The target is an ABM domain-containing protein: MEKVMVYFDMPGVSGEQYDQVWRDLRESGNPTPKGLLHHAAAPTPNSWLVVDVWESEDDFKEFGKTLMPILEKNGFPKGDPVILPLHNMYVSSALHEYESKI

The starting binder is a nanobody: EVQLLESGGGLVQPGGSLRLSCAASGRTISPYVLAWFRQAPGKERELVSEIGIVGITEYADSVKGRFTISRDNSKNTLYLQMNSLKPEDTAVYYCNAHWWFNIPDNTYWGQGTLVTVSS

Computed backbone of the complex, before any changes:
């Protein structure tokens, strides 16, 4: 199984919309999706950017079944994720202590 | 891996009605966005109507008020109710299923069913 990097660049999505997705995910019962190794999100001037690392493409696709209806309900544009084989990733010990803000 | 089979097409008079069905097999349609497309002779395939995973619908302007898309996930079936049919609705109608995310191997098409509206 090959780890993948998945990124979304979602035009017009606000931080409030993004935060609501996480609340809906928690209410649906699994705040830590199977196979999600890293999740980072940030605003860009005209969009909301997400970069994930997944244990496998299949794990990402399986989680998509839960995520896609939540995105549709919250008015997101249809997703156009880019899925790339993971070449390298560095994780520092400082990052181990970072707590999710959501 | 999803197989789609349309039915319900045929010859109908202007002003008449038809109901198209699209039976899916292989996998459940519940995680898919579903749509009807049509292609008239000599024209490009065009979107007729789309229904999202949670049931949000969209319609081409030319069919608004006359056509109604619906889905029944328990029967693994997509429907198109076509009322007040016009000669310009004559086309092959295609069932489509695609993931909300645009990723490889996420889109499936049926073979089509012919609708002819003629006086």
């Amino acid at each position: 199984m090959e780890k993948v990097m998945v990124y979304f660049d979602m035009p017009g999505v606000s931080g409030e919309q993004y935060d609501q997705v996480w609340r809906d995910l928690r209410e649906s019962g699994n705040p830590t999706p199977k196979g999600l190794l890293h999740h980072a999100a940030a605003p860009t001037p005209n969009s909301w950017l997400v970069v994930d690392v997944w244990e496998s493409e299949d794990d990402f696709k399986e989680f998509g079944k839960t995520l896609m209806p939540i995105l549709e309900k919250n008015g997101f544009p249809k997703g156009d994720p880019v899925i790339l084989p993971l070449h390298n990733m560095y994780v520092s010990s400082a990052l181990h202590e970072y707590e999710s803000k959501i | 891996e999803v197989q789609l089979l349309e039915s319900g097409g045929g010859l109908v008079q202007p002003g008449g009605s038809l109901r198209l069905s699209c039976a899916a097999s292989g996998r459940t349609i519940s995680p898919y966005v579903l749509a009807w497309f049509r292609q008239a002779p000599g024209k490009e395939r065009e979107l007729v109507s789309e229904i999202g995973i949670v049931g949000i619908t969209e319609y081409a302007d030319s069919v608004k008020g006359r056509f109604t898309i619906s889905r029944d996930n328990s029967k693994n079936t997509l429907y198109l109710q076509m009322n007040s049919l016009k000669p310009e609705d004559t086309a092959v109608y295609y069932c489509n299923a695609h993931w909300w995310f645009n990723i490889p191997d996420n889109t499936y098409w049926g073979q089509g069913t012919l609708v002819t509206v003629s006086s």

The target's site spans a helical stretch from Lys61 to Lys73, a loop from Phe76 to Pro81, and Phe8 on a strand. The binder's CDR2 meets the target around Glu72, while its CDR3 lies across helix and loop. Numbering runs sequentially along each chain, with no antibody scheme.

All structures and binding effects here are computed from models, not measured. Each step changes the best binder so far, the incumbent, and is compared with it.

## Step 1: Three changes in CDR3

What happens with W100Y, N102Y and N106L together? Trp100 lies against the target's Met68, Leu71, Glu72 and loop, Asn102 hydrogen-bonds to its Asp80, and Asn106 has no steady partner.

Predicted affinity increases, and all three changes carry forward. Tyr100 gains a hydrogen bond to the target's Phe76 backbone, Leu106 reaches its Lys61, and Tyr102 gives up Asp80. Positions 100 and 102 both keep their backbone bonds to the target's Gly79. The tyrosine hydroxyl at 100 may help, but no change can be credited alone.

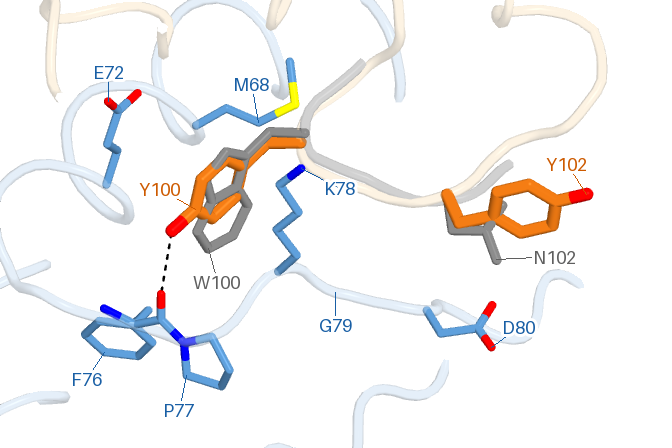
W100Y and N102Y by the target's Phe76, Gly79 and Asp80, with old side chains gray, new ones orange and target residues blue. In every panel, a dashed line is a polar contact in that particular model; the text follows the consensus of the predictions, so the two can differ.

## Step 2: Position 31

How does P31I fare in CDR1, where Pro31 rests against the target's Lys65?

It brings a large increase in predicted affinity and becomes the incumbent. Ile31 still meets Lys65, while the binder's Tyr100 gains the target's Leu71 and its Ile56 loses side-chain contact with Glu72. These shifts hardly explain the gain. Isoleucine may cover lysine's hydrocarbon stem better, or removing proline may let CDR1 settle.

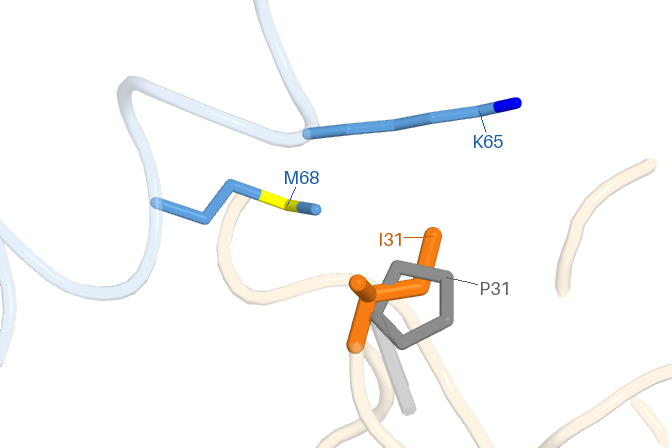
P31I beside the target's Lys65 and Met68.

## Step 3: Position 101

What about F101L? Phe101 sits in a hydrophobic pocket that includes the target's Phe8, Phe60, Gly64, Met68, Leu71 and Pro81.

Predicted affinity decreases, so the incumbent stays. Leu101 keeps much of the pocket but loses Phe60 and Gly64, and the binder's Ile56 loses its backbone bond to Glu72. The smaller side chain probably fills the space less completely.

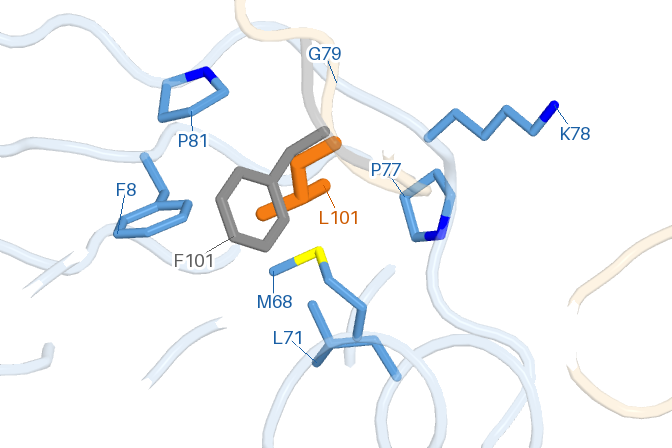
F101L among the target's Phe8, Met68, Leu71 and Pro81.

## Step 4: Positions 33 and 55

What do V33Q and G55Y do? Val33 only grazes the target's Lys78, and Gly55 its Glu72.

The decrease in predicted affinity is large, and the model finds no reliable binding arrangement. Either larger side chain might crowd the interface, or the CDR2 turn may need glycine's flexibility.

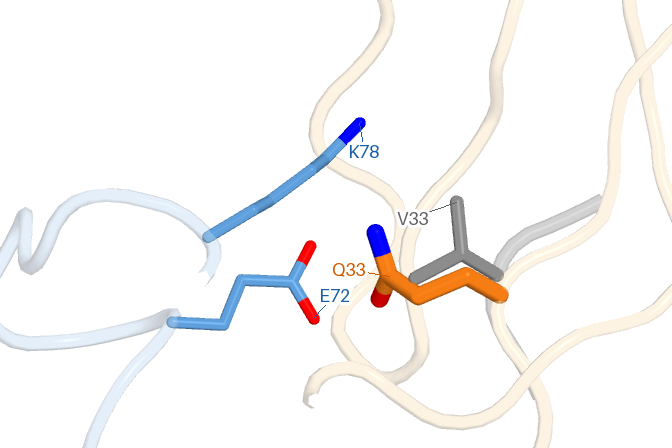
V33Q near the target's Glu72 and Lys78.

## Step 5: Positions 56 and 101

How does F101L fare alongside I56A? Phe101 occupies the pocket, and Ile56 bonds through its backbone to the target's Glu72.

Predicted affinity decreases sharply. Ala56 just brushes Glu72, Leu101 again misses Phe60, and the binder's Tyr100 loses its backbone bond to Gly79. Since F101L alone costs less, the bulk of Ile56 likely helps hold CDR2 in place.

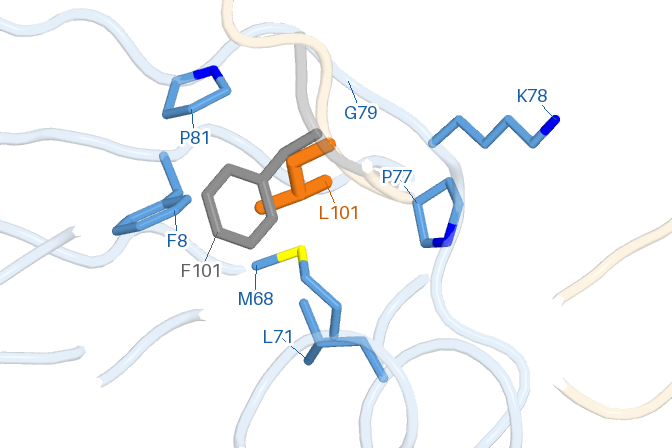
F101L with the target's Phe8, Leu71, Gly79 and Pro81.

## Step 6: Positions 52 and 99

What follows from two histidines, G52H and W99H? Gly52 is at the edge of contact with the target's Glu72, and Trp99 spreads over its Lys61, Lys65 and Met68.

A steep decrease in predicted affinity follows, with no dependable model of the complex. Histidine may be too large at 52, too small and polar to replace tryptophan at 99, or both.

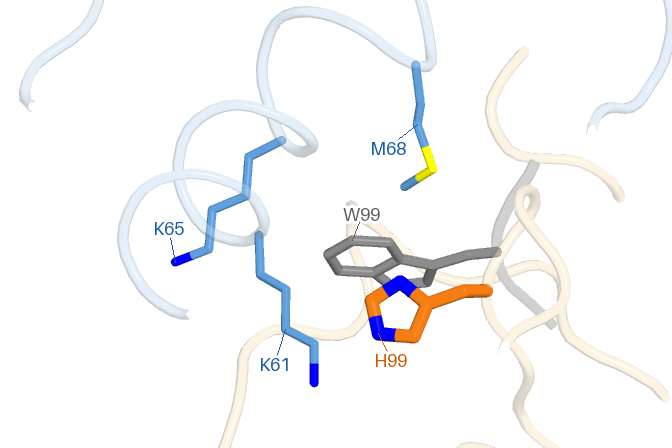
W99H against the target's Lys61, Lys65 and Met68.

## Step 7: Position 100

What is the effect of Y100L? Tyr100 bridges the target's helix and loop, touching Met68, Leu71, Glu72, Pro77 and Lys78 and bonding to the Phe76 and Gly79 backbones.

Predicted affinity decreases greatly, and the binder's placement becomes uncertain. Leucine lacks both the hydroxyl and the flat ring. Because tryptophan gives a well-defined interface in the starting design, the ring is probably the greater loss.

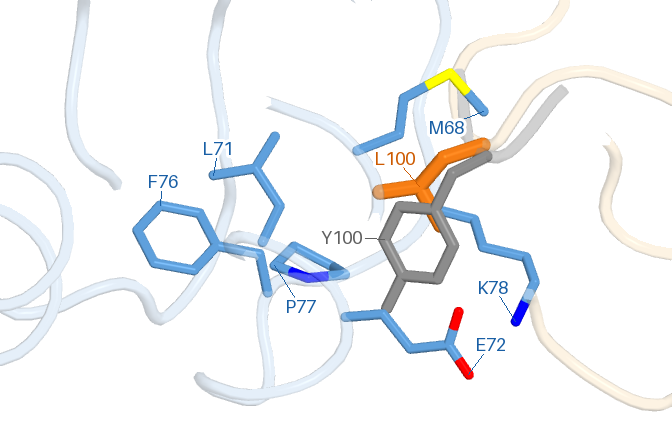
Y100L amid the target's Met68, Leu71, Phe76 and Lys78.

## Step 8: Positions 54 and 101

How do V54K and F101W fare? Val54 touches the target's Pro69 and bonds through its backbone to Glu72, while Phe101 fills the pocket.

The pair causes a large decrease in predicted affinity and leaves no convincing complex. Tryptophan may overfill the pocket, or lysine may fit poorly against Pro69 despite the negative charge nearby.

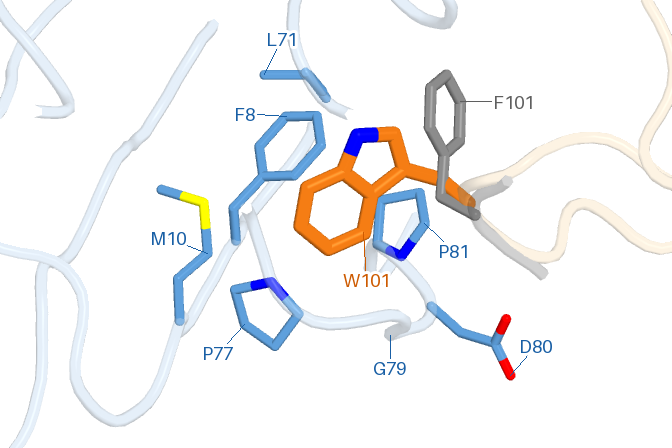
F101W near the target's Phe8, Met10, Leu71 and Pro81.

## Step 9: Positions 58 and 101

What if F101L comes with E58K? Glu58, in CDR2, makes no lasting target contact, and Phe101 is still in the pocket.

Predicted affinity increases, and the new incumbent takes both changes. Leu101 touches the target's Phe8, Met68, Leu71 and Pro81, and the binder's Ile56 regains side-chain contact with Glu72. As F101L alone is unfavorable, the comparison points to E58K, yet Lys58 has no steady partner either. Contacts leave the gain largely unexplained, though reversing the charge might ease long-range repulsion from the target's Glu72.

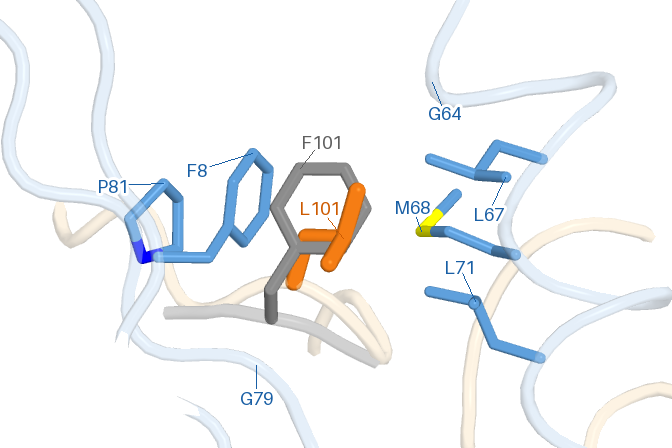
F101L surrounded by the target's Phe8, Met68, Leu71 and Pro81.

## Step 10: Positions 53, 102 and 103

What comes of I53Q, Y102N and I103P? Ile53 covers the target's Met68 and Pro69, Tyr102 meets its Gly79 and Asp80, and Ile103 touches its Lys61.

Predicted affinity decreases markedly, with no trustworthy fit. Asn102 is tolerated in the starting design, so suspicion leans toward polar glutamine on a hydrophobic patch, or proline bending CDR3.

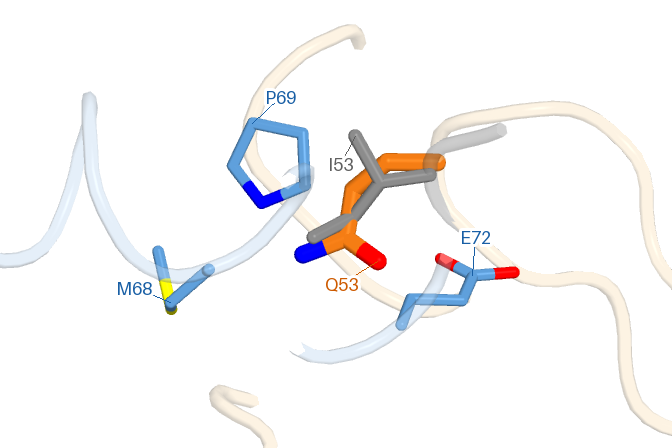
I53Q laid onto the earlier design's pose, by the target's Met68, Pro69 and Glu72.

## Step 11: Positions 100 and 102

How does the binder respond to Y100E and Y102F? Both tyrosines bond to the target's Gly79 backbone, with Tyr100 between helix and loop and Tyr102 against Asp80.

There is a large decrease in predicted affinity, and no clear binding mode. Tyr102 loses only a hydroxyl, so the likelier cause is Glu100, which trades a ring for a negative charge near the target's Met68 and Glu72.

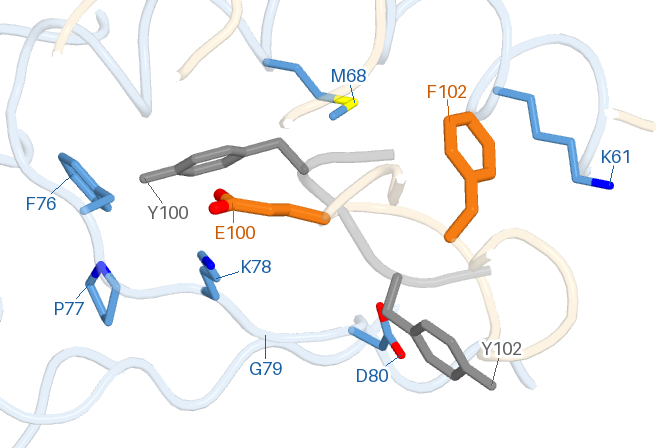
Y100E and Y102F beside the target's Met68, Phe76, Gly79 and Asp80.

## Step 12: Position 52

What does G52L do alone, given that Gly52 makes only slight contact with the target's Glu72?

Predicted affinity decreases steeply, and the model cannot place the binder reliably. There may be no room for a bulky side chain where CDR2 wraps around Glu72, which would also fit the histidine result.

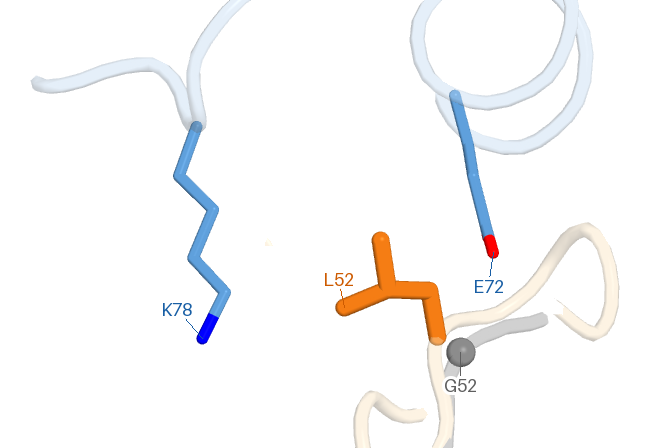
G52L laid onto the earlier design's pose, near the target's Glu72 and Lys78.

## Step 13: Positions 31, 54 and 56

What about I31L, V54G and I56V? Ile31 touches the target's Lys65, Val54 its Pro69, and both Val54 and Ile56 hold its Glu72.

Together they give a large decrease in predicted affinity and an unresolved complex. Trimming two CDR2 side chains may loosen the backbone that grips Glu72, though Leu31 could also contribute.

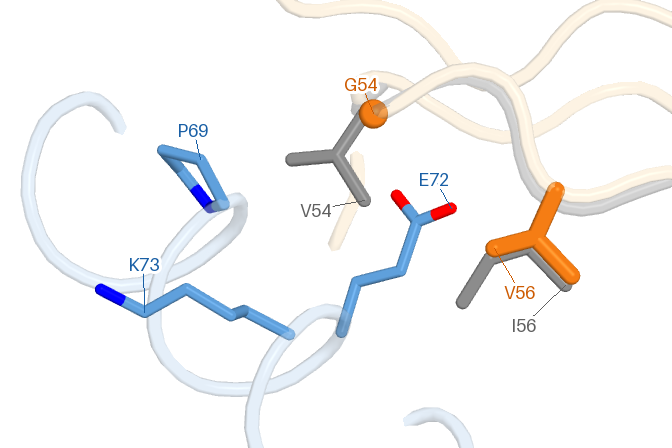
V54G and I56V laid onto the earlier design's pose, with the target's Pro69, Glu72 and Lys73.

## Step 14: Positions 33, 100 and 101

How do V33Y, Y100W and L101I fare? Val33 skims the target's Lys78, Tyr100 spans helix and loop, and Leu101 occupies the pocket.

Predicted affinity decreases heavily, without a credible docked arrangement. Trp100 fits in the starting design, so crowding by Tyr33 or the different branching of Ile101 seems more likely, but nothing separates the changes.

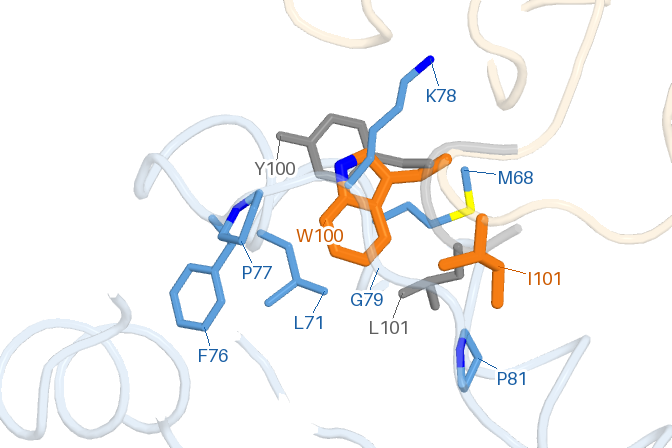
Y100W and L101I among the target's Met68, Leu71, Phe76 and Pro81.

## Step 15: Positions 31, 102 and 103

What results from I31F, Y102L and I103T? Ile31 and Ile103 lean on the target's Lys65 and Lys61 respectively, and Tyr102 on its Asp80.

The result is a sharp decrease in predicted affinity, with the binding geometry in doubt. Phenylalanine may be too bulky, leucine may suit Asp80 poorly, or threonine may cover less of the lysine stem.

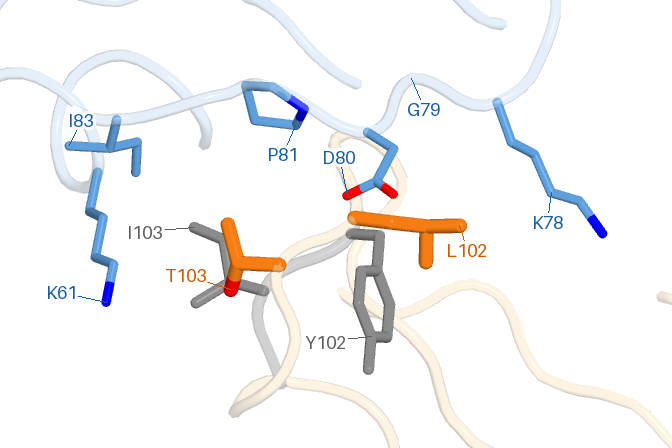
Y102L and I103T near the target's Lys61, Gly79 and Asp80.

## Step 16: Position 102

What happens with Y102W? Tyr102 lies against the target's Asp80 and shares a backbone bond with its Gly79.

Predicted affinity decreases, so tyrosine stays. Trp102 preserves the backbone bond but loses Asp80, suggesting that the larger ring sits less well along this loop.

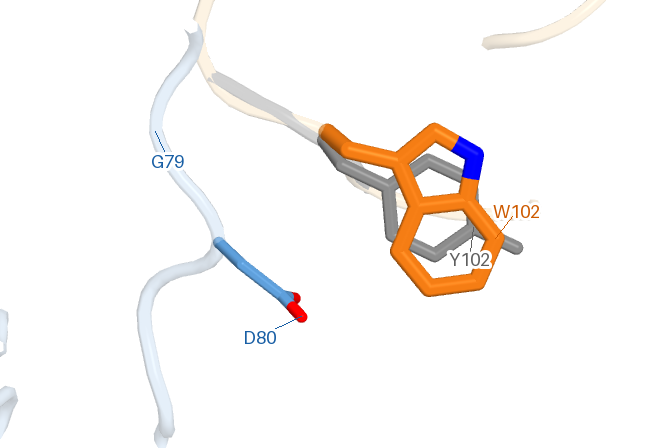
Y102W beside the target's Gly79 and Asp80.

## Step 17: Positions 52 and 98

What do G52K and H98W bring? Gly52 lies just within reach of the target's Glu72, and His98 hydrogen-bonds to its Lys78.

They bring a large decrease in predicted affinity and no settled complex. Tryptophan cannot accept a hydrogen bond as histidine does, but crowding at 52 might be enough, as leucine there suggests.

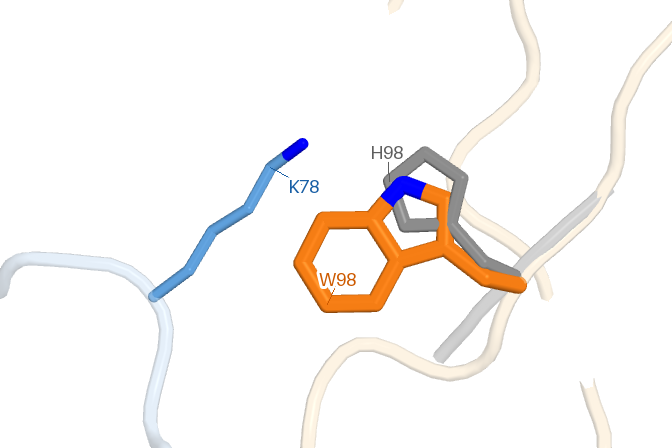
H98W laid onto the earlier design's pose, next to the target's Lys78.

## Step 18: Aspartate at 102

How does Y102D fare, replacing the tyrosine that meets the target's Gly79 and Asp80?

Predicted affinity decreases greatly, and the model offers no firm placement. Similarly sized but neutral asparagine bonds to Asp80 in the starting design, so repulsion between the aspartates is a plausible cause.

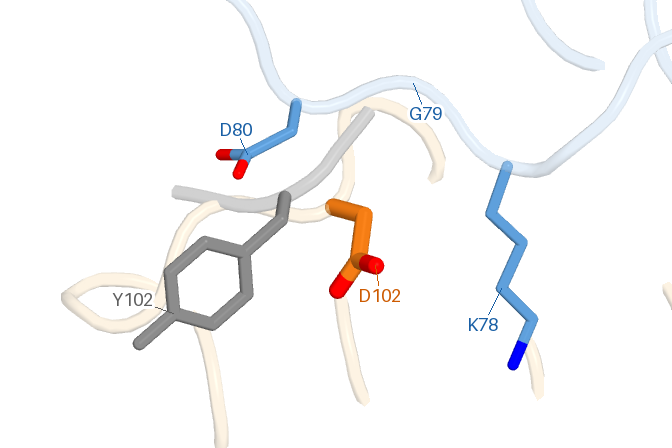
Y102D by the target's Lys78, Gly79 and Asp80.

## What this target wants

The best design comes from step 9 and carries P31I, E58K, W100Y, F101L, N102Y and N106L. Its modelled interface is well defined, and its predicted affinity is far above the start's.

Its sequence is: EVQLLESGGGLVQPGGSLRLSCAASGRTISIYVLAWFRQAPGKERELVSEIGIVGITKYADSVKGRFTISRDNSKNTLYLQMNSLKPEDTAVYYCNAHWYLYIPDLTYWGQGTLVTVSS

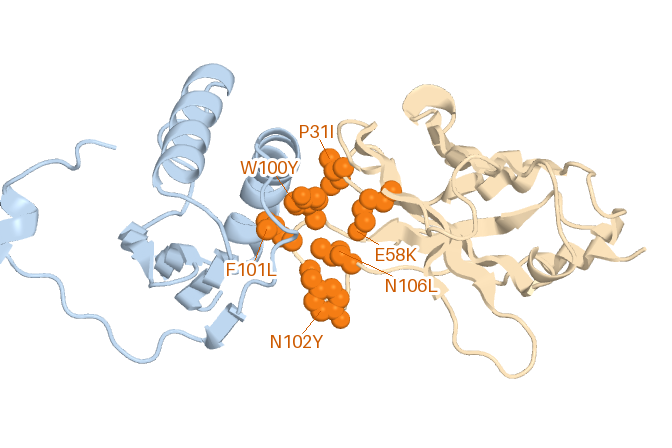
The final complex, with the target pale blue, the binder pale orange and side chains that differ from the start as orange spheres.

In CDR3, the predictions favor an aromatic ring at 100, with tyrosine able to bond to the target's Phe76 backbone, and a hydrophobic side chain at 101 for the Phe8 pocket. Leucine serves there, although phenylalanine does better in the direct comparison. At 102 they prefer tyrosine to tryptophan or aspartate, with the backbone paired to the target's Gly79.

The target's Lys61 and Lys65 are met by the binder's hydrophobic Ile31, Trp99 and Ile103, and its Lys78 by polar Glu50 and His98. In CDR2, the favored design keeps branched hydrophobic residues at 53, 54 and 56, whose backbones hold the target's Glu72. Lysine at 58 appears helpful without steady contact.

The predictions argue most clearly against bulk at 52, losing the ring at 100 and negative charge at 102. Enlarging 33 or shrinking 56 also looks unfavorable, though that evidence comes only from combined changes.